Engineer: The target is a fascin domain-containing protein from Photorhabdus: MALSEHTIALMADNGLYLSRFSQGKINYIQAGRYTLGTSSRYVMTLFDAYTIALRADNGLYLSRVARPGGNYIEAATLEVDASSTFTVEDVDDNVIALKADNGKYLTRLSIKGINYIKPDKTNMDGFCHFRLITLLE

The starting antibody Fv, numbered sequentially along each chain, is: VH: QVQLVQSGAEVKKPGSSVKVSCKASGGRFSNSDIIWVRQAPGQGLEWMGRIIVIFDDENYAQKFQGRVTITADKSTTTAYMELSSLRSEDTAVYYCARRILFNPDPDSIDWGQGTLVTVSS VL: DIQMTQSPSTLSASVGDRVTITCRASQSISDYLAWYQQKPGKAPKLLIYKASSLASGVPSRFSGSGSGTEFTLTISSLQPDDFATYYCQQHVGLPHTFGQGTKLEIK

This is the structural model for those sequences.
């Protein structure tokens, strides 16, 4: 049951847009683009006041995916399930945090200069803050 | 402390319009879901419509579609409800209520004090 | 629209009584149901959210139960402050409809 759908972008604490970056079959979400392009656009489904899913430009939902290097947020699932459902927490006007199904906050984490989004923080901090930008589409 | 302060009571003639204001304080106006509920004398609560401010996303109950307009002004942190083509059965107390979106604690809902609108000839 | 039907419409009770108010939805609303208390001349006050969770500051004598289409609000030992009108509201589908209300009166 969805209340609404809205096209949005998310900007991380480093001022870069959360964007889909393809590496083979894996579509990582990274805080890595200075400008809004199609890979930075998401259709947000708001199921209730604080439960969402995010569908990337490739038609896949952002999901928690376990990898050898830990959990990542990837555009990976065709259908919404527990791994693609996020709890939203209000931080400030137009600023939110997201919690994955493992109970941890989505955070920007730099690994060898690449700003991945990972569901790794138990306690929220500034690396978990995303500015919500409403887009017309 | 979050507070919603509504405009004062109004007496209106049939066929006219009324615009009720709802001034919000305490920040977070953009993240607000502002709803309008009315209650005729001795009657129950009736959901009229809402606006999600950040998305400019309006929804109205079918009963009011075409007669009600809900708007929000971010610069004054004020929401408005305008009901047109008034009839005597529109006599009611009109409430605004505010829920902060993206808050897992639904305890965040706040209500205005209500605005009595009386429609009589 | 999802219809919400409360029963009874009016309930007379004495201080100390256990009272139960029911709310029925015309289709499943899972547990997306709230209970409100309203006193004359006042705005509604949230009592219960998500069918069974107490709102902050609400006395523990209030409880909610149910899911799907049938829900109850129970007051385990009625106090003088509890004489009021009670409403359920669903928030799964727009419009977010209210039940017609239950007036709880002193016997």
């Amino acid at each position: 049951m969805a209340l609404s759908e809205h096209t949005i972008a998310l900007m991380a604490d480093n001022g870069l847009y959360l964007s889909r970056f393809s590496q083979g079959k894996i579509n990582y979400i990274q805080a890595g683009r200075y400008t809004l392009g199609t890979s930075s656009r998401y259709v947000m489904t708001l199921f209730d006041a604080y439960t969402i899913a995010l569908r990337a430009d490739n038609g896949l939902y952002l999901s928690r995916v376990a990898r050898p290097g830990g959990n990542y947020i990837e555009a990976a699932t065709l259908e919404v399930d527990a791994s693609s459902t996020f709890t939203v927490e209000d931080v400030d006007d137009n600023v939110i945090a997201l919690k994955a199904d493992n109970g941890k906050y989505l955070t920007r984490l730099s690994i060898k200069g690449i700003n991945y989004i990972k569901p790794d923080k138990t306690n929220m901090d500034g690396f978990c803050h995303f500015r919500l930008i409403t887009l017309l589409e | 402390q979050v507070q919603l302060v509504q405009s004062g009571a109004e007496v209106k003639k049939p066929g006219s319009s009324v615009k009720v204001s709802c001034k919000a304080s305490g920040g977070r106006f953009s993240n607000s879901d502002i709803i309008w509920v009315r209650q005729a004398p001795g009657q129950g609560l009736e959901w009229m419509g809402r606006i999600i401010v950040i998305f400019d996303d309006e929804n109205y109950a079918q009963k009011f579609q075409g007669r009600v307009t809900i708007t929000a002004d971010k610069s004054t942190t004020t929401a408005y409800m305008e009901l047109s083509s008034l009839r005597s059965e529109d006599t009611a107390v009109y409430y605004c209520a505010r829920r902060i979106l993206f808050n897992p604690d639904p305890d965040s809902i706040d209500w205005g004090q209500g605005t009595l609108v009386t429609v009589s000839s | 629209d999802i219809q919400m039907t409360q029963s009874p419409s009016t309930l007379s009770a004495s201080v100390g009584d256990r009272v139960t108010i029911t709310c029925r939805a015309s289709q499943s609303i899972s547990d997306y149901l709230a209970w409100y208390q309203q006193k004359p001349g006042k705005a509604p006050k949230l009592l219960i959210y998500k069918a069974s969770s107490l709102a902050s500051g609400v006395p523990s004598r209030f409880s909610g139960s149910g899911s799907g289409t049938e829900f109850t609000l129970t007051i385990s030992s009625l106090q003088p402050d509890d004489f009021a009108t009670y409403y359920c509201q669903q928030h799964v589908g727009l419009p977010h409809t209210f039940g017609q209300g239950t007036k709880l009166e002193i016997k």

Where do they meet?

Analyst: On a target face with an acidic stretch, E89 to D93, beside hydrophobic V88, I96 and L132. Heavy-chain loops make most of the contacts. Every structure and binding effect here comes from computation, not experiment.

Engineer: The first trial is I to S at heavy-chain position 100, which rests against target D90. Help, hindrance or neither?

Analyst: A predicted help, so it joins the baseline. Serine only grazes target A49. Isoleucine's greasy bulk may be unwelcome beside a carboxylate.

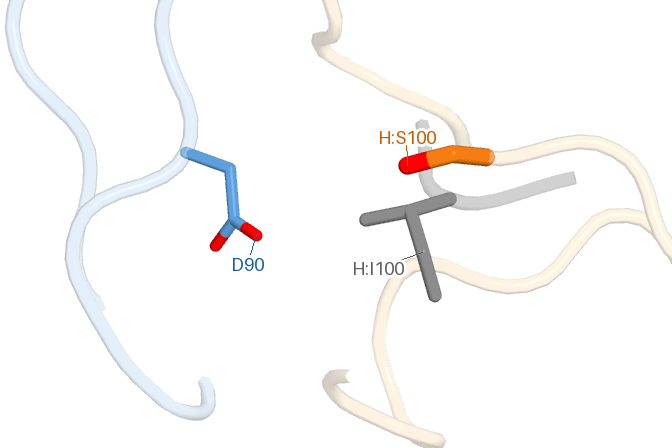
Heavy-chain I to S at position 100 near target D90, with the old side chain gray, the new orange and the target blue. Each close-up shows one of several predicted models, with close polar atoms joined by dashes; the text counts only contacts that most of the models share.

Engineer: Heavy-chain R28 touches target D90, D92 and D93, salt-bridging D90 and hydrogen-bonding to V91's backbone. Is the binder worse after R to I?

Analyst: Yes, predicted binding is far worse. Isoleucine touches the same aspartates but forms neither bond, and heavy-chain F102 loses its backbone hydrogen bonds. The positive charge probably matters.

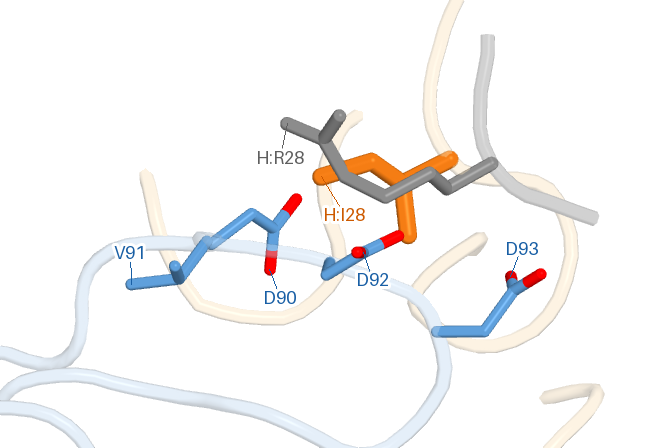
Heavy-chain R to I at position 28, with target D90 to D93.

Engineer: Light-chain Y32 brushes target M1. True or false: Y to F strengthens binding.

Analyst: False; modelled binding is essentially unchanged, so tyrosine stays. Phenylalanine brushes target D48 instead. The hydroxyl seems dispensable in this baseline.

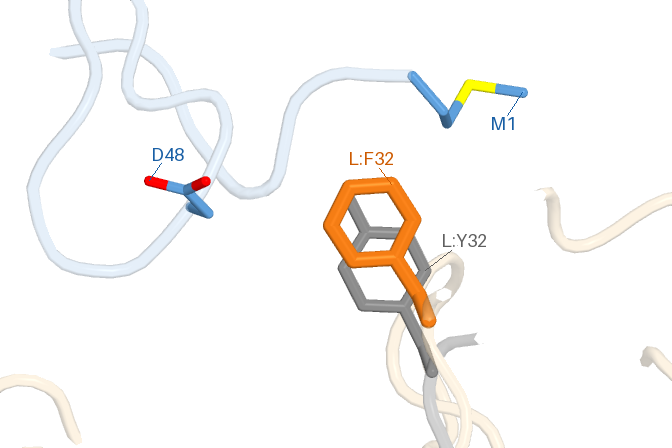
Light-chain Y to F at position 32, with target M1 and D48.

Engineer: Take heavy-chain F to A at position 29 and S to N at 30, plus light-chain H to V at 96. Only S30 meets the target, faintly, at D93 and N94. A downgrade?

Analyst: No, a predicted lateral move, and not kept. None of the new residues holds a contact, which may explain it.

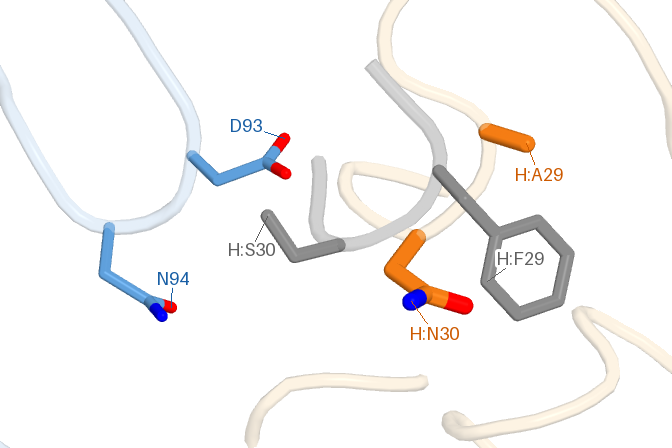
Heavy-chain F to A at position 29 and S to N at 30, with target D93 and N94.

Engineer: Heavy-chain F55 lies against target H6, L132 and T134. My colleague thinks F to K binds more poorly. Does it?

Analyst: The prediction agrees, by a wide margin. No reliable binding arrangement emerges. A flexible, charged lysine probably cannot replace a ring on this partly hydrophobic patch.

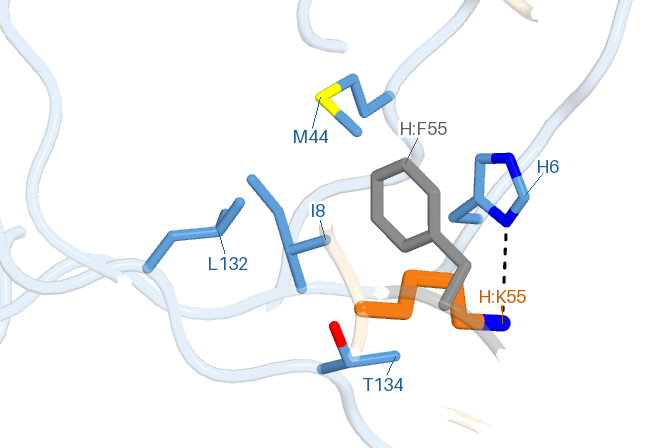
Heavy-chain F to K at position 55, with target H6, I8, M44, L132 and T134.

Engineer: What is your verdict on R to N at heavy-chain position 28, the arginine bonded to target D90 and V91?

Analyst: A large predicted hindrance, leaving the pose uncertain. Asparagine is polar, but apparently lacks the necessary reach and charge.

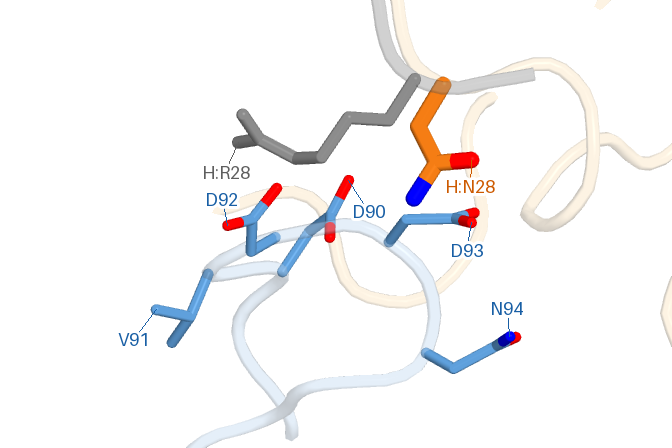
Heavy-chain R to N at position 28, with target D90 to N94.

Engineer: Light-chain V92 skims target M1 and A2. Is the binder worse after V to A?

Analyst: No, it is expected to bind about the same, and valine stays. Alanine makes no lasting contact, so that light touch seems worth little.

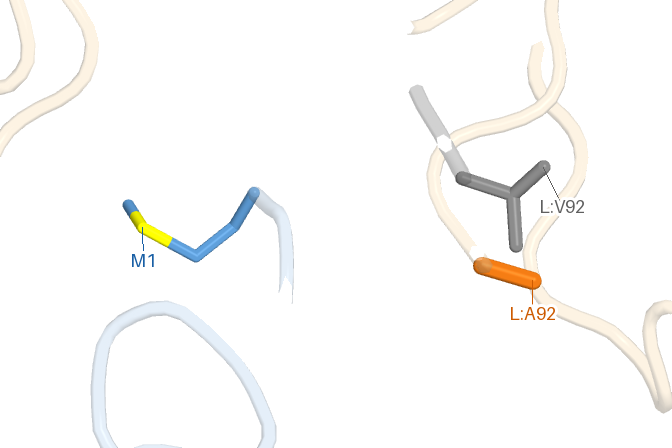
Light-chain V to A at position 92, with target M1.

Engineer: Heavy-chain D57 sits against target H6. True or false: D to Q strengthens binding.

Analyst: False; computed binding weakens. Glutamine still touches H6, so the contacts don't explain it. Perhaps the histidine prefers a short, acidic neighbour.

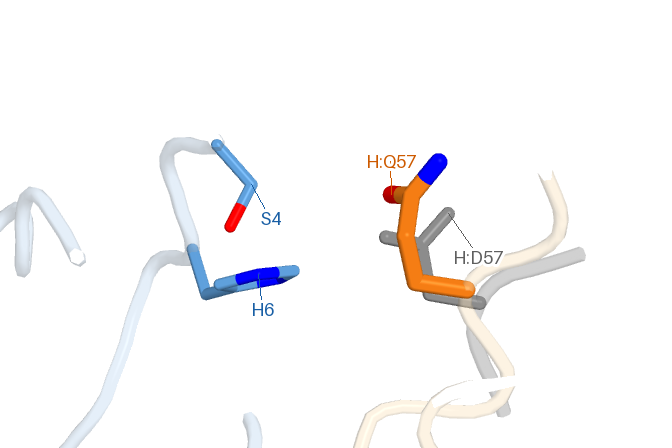
Heavy-chain D to Q at position 57, with target S4 and H6.

Engineer: Heavy-chain L101 leans on target A49. Is L to K a downgrade?

Analyst: Yes, a large one in the model. Lysine just grazes target L46 and A49, while heavy-chain F102 loses its hydrogen bond to A49 and its contact with L132. Charge probably suits this nonpolar spot poorly.

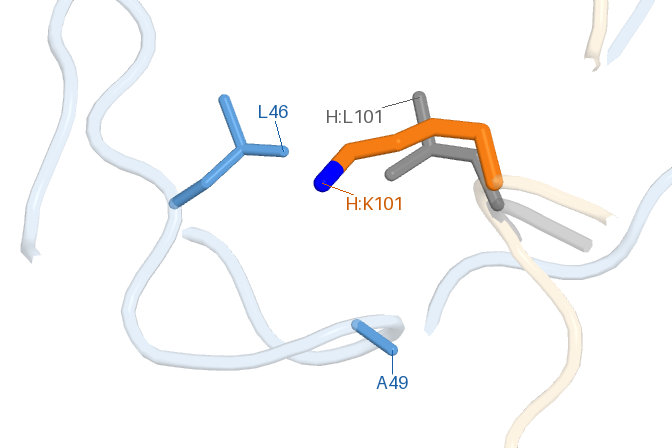
Heavy-chain L to K at position 101, with target L46 and A49.

Engineer: Heavy-chain F102 contacts target V88, D90, I96 and L132, and forms backbone hydrogen bonds with A49 and D90. Is my colleague right that F to E binds more poorly?

Analyst: Yes, far more poorly by prediction, with no dependable pose. Glutamate would put charge among hydrophobic residues and near D90, which likely repels it.

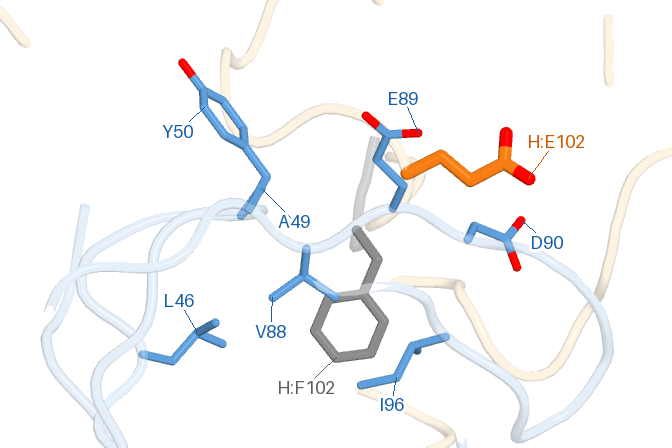
Heavy-chain F to E at position 102, overlaid on the baseline pose, with target residues including V88, D90 and I96.

Engineer: Heavy-chain N31 hydrogen-bonds to target D90. Does N to F help, hinder or neither?

Analyst: It is predicted to help, and enters the baseline. The ring spreads across target D90, N94, V95 and I96, and heavy-chain F102 gains contact with E89. Broader packing apparently outweighs the lost hydrogen bond.

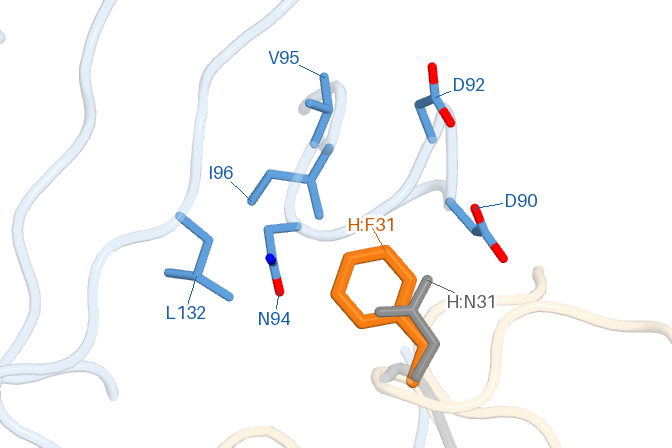
Heavy-chain N to F at position 31, with target D90, N94, V95 and I96.

Engineer: Next come heavy-chain R to L at position 28 and P to F at 104, with light-chain L to F at 94. R28 now salt-bridges target D90 and D92, P104 touches E89, and L94 has no stable contact. Is the binder worse?

Analyst: Yes, far worse as modelled, with no trustworthy placement. Earlier trials make the arginine's loss a likely contributor, but the three effects cannot be separated.

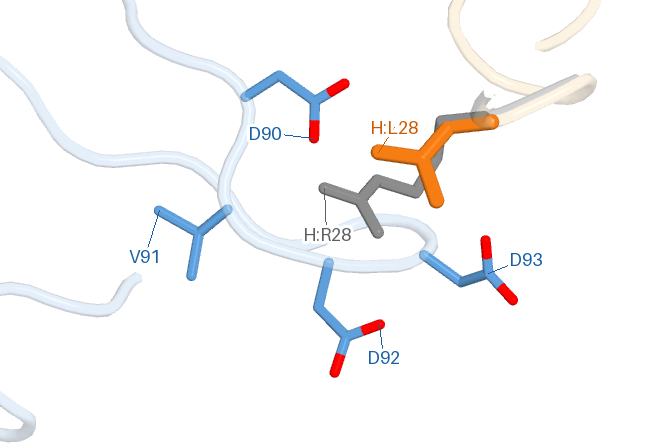
Heavy-chain R to L at position 28, overlaid on the baseline pose, with target D90 to D93.

Engineer: Light-chain V92 now brushes only target M1. True or false: V to D strengthens binding.

Analyst: False; predicted binding gets weaker. Aspartate skims target M1 and A2, and heavy-chain F102 loses contact with E89. Since alanine is tolerated, the added negative charge is the likelier problem.

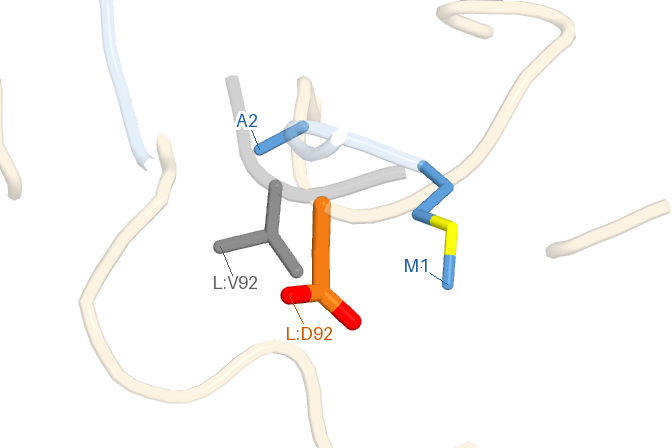
Light-chain V to D at position 92, with target M1 and A2.

Engineer: Consider heavy-chain S to P at position 100, with light-chain H to F at 91 and H to N at 96. The serine grazes target A49; neither histidine keeps a target contact. A downgrade?

Analyst: No, a predicted upgrade, and all three join the baseline. Their own contacts hardly change, but heavy-chain P104 now also reaches target Y50 and T87. The mutations may settle that loop, though none can be credited alone.

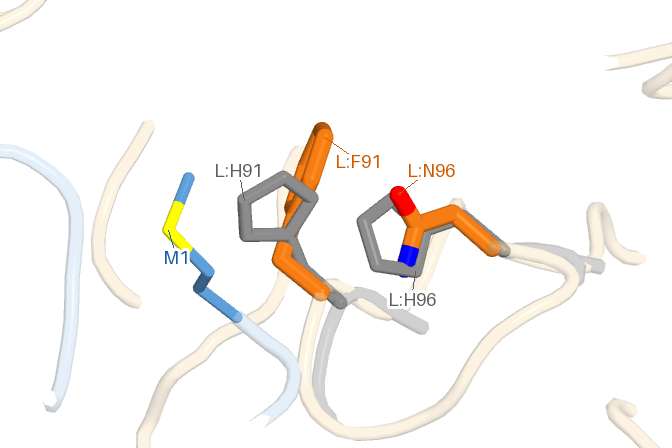
Light-chain H to F at position 91 and H to N at 96, with target M1.

Engineer: Light-chain V92 still brushes target M1. My colleague expects V to D to bind more poorly than this baseline. Do you agree?

Analyst: Yes, computed binding falls again. Aspartate keeps the same faint touch, so contacts offer no explanation. An acid may be unwelcome facing this acidic target surface.

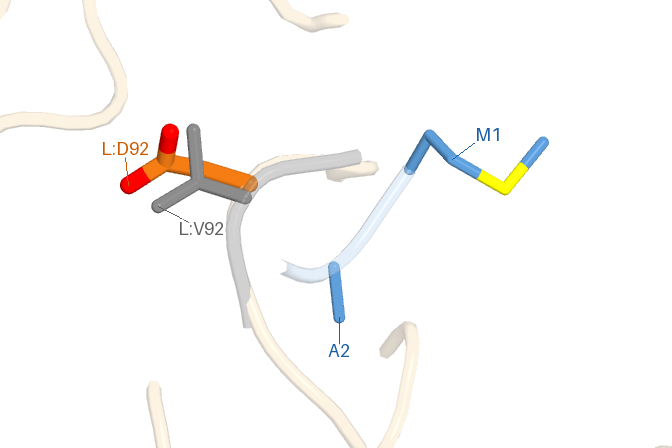
Light-chain V to D at position 92 in the updated baseline, with target M1 and A2.

Engineer: Heavy-chain F31 covers target D90, N94, V95 and I96. Your verdict on F to N?

Analyst: A large predicted hindrance. Asparagine regains the D90 hydrogen bond but gives up the ring's packing, supporting the idea that coverage matters more here.

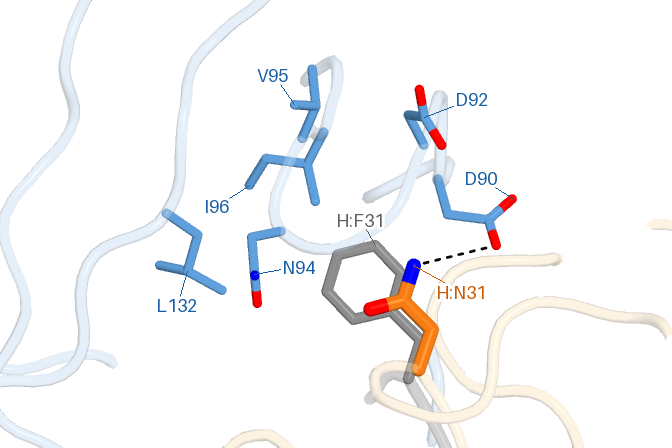
Heavy-chain F to N at position 31, with target D90, N94, V95 and I96.

Engineer: Heavy-chain N103 lightly touches target Y50 and V88. Is the binder worse after N to D?

Analyst: No, modelled binding is comparable, and asparagine stays. Aspartate makes the same slight contacts, probably too peripheral for its charge to matter.

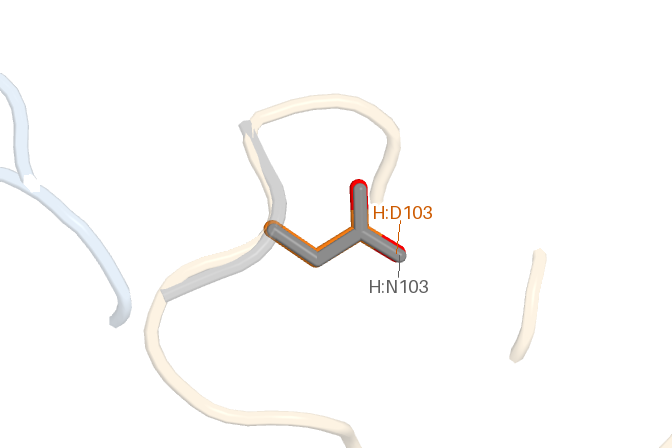
Heavy-chain N to D at position 103, with no target residue close enough to draw.

Engineer: Which design is best overall?

Analyst: The baseline carrying heavy-chain F31 and P100 with light-chain F91 and N96. It has a confidently modelled interface and is predicted to bind far better than the start: VH: QVQLVQSGAEVKKPGSSVKVSCKASGGRFSFSDIIWVRQAPGQGLEWMGRIIVIFDDENYAQKFQGRVTITADKSTTTAYMELSSLRSEDTAVYYCARRPLFNPDPDSIDWGQGTLVTVSS VL: DIQMTQSPSTLSASVGDRVTITCRASQSISDYLAWYQQKPGKAPKLLIYKASSLASGVPSRFSGSGSGTEFTLTISSLQPDDFATYYCQQFVGLPNTFGQGTKLEIK

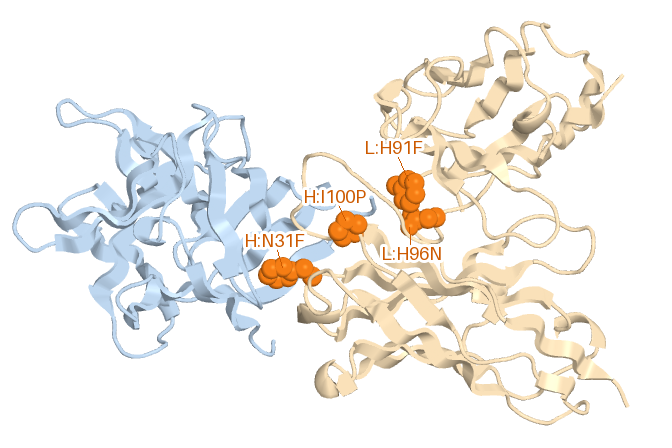
The final complex, with the target pale blue, the binder pale orange and side chains differing from the start as orange spheres.

Engineer: What does this target want from a binder?

Analyst: The predictions favor heavy-chain arginine at 28, pairing with target D90 and D92, surrounded by hydrophobic anchors. These are heavy-chain F31 over target N94 to I96, F55 against H6 and T134, L101 on A49, and F102 against V88, I96 and L132. Aspartate beats glutamine at heavy-chain 57, and serine beats isoleucine at 100, where proline also works alongside the two light-chain mutations.

They argue against removing that arginine, putting lysine at heavy-chain 55 or 101, or placing an acid at heavy-chain 102 or light-chain 92. Positive charge appears useful where it meets the target's aspartates, while the hydrophobic patches call for nonpolar side chains.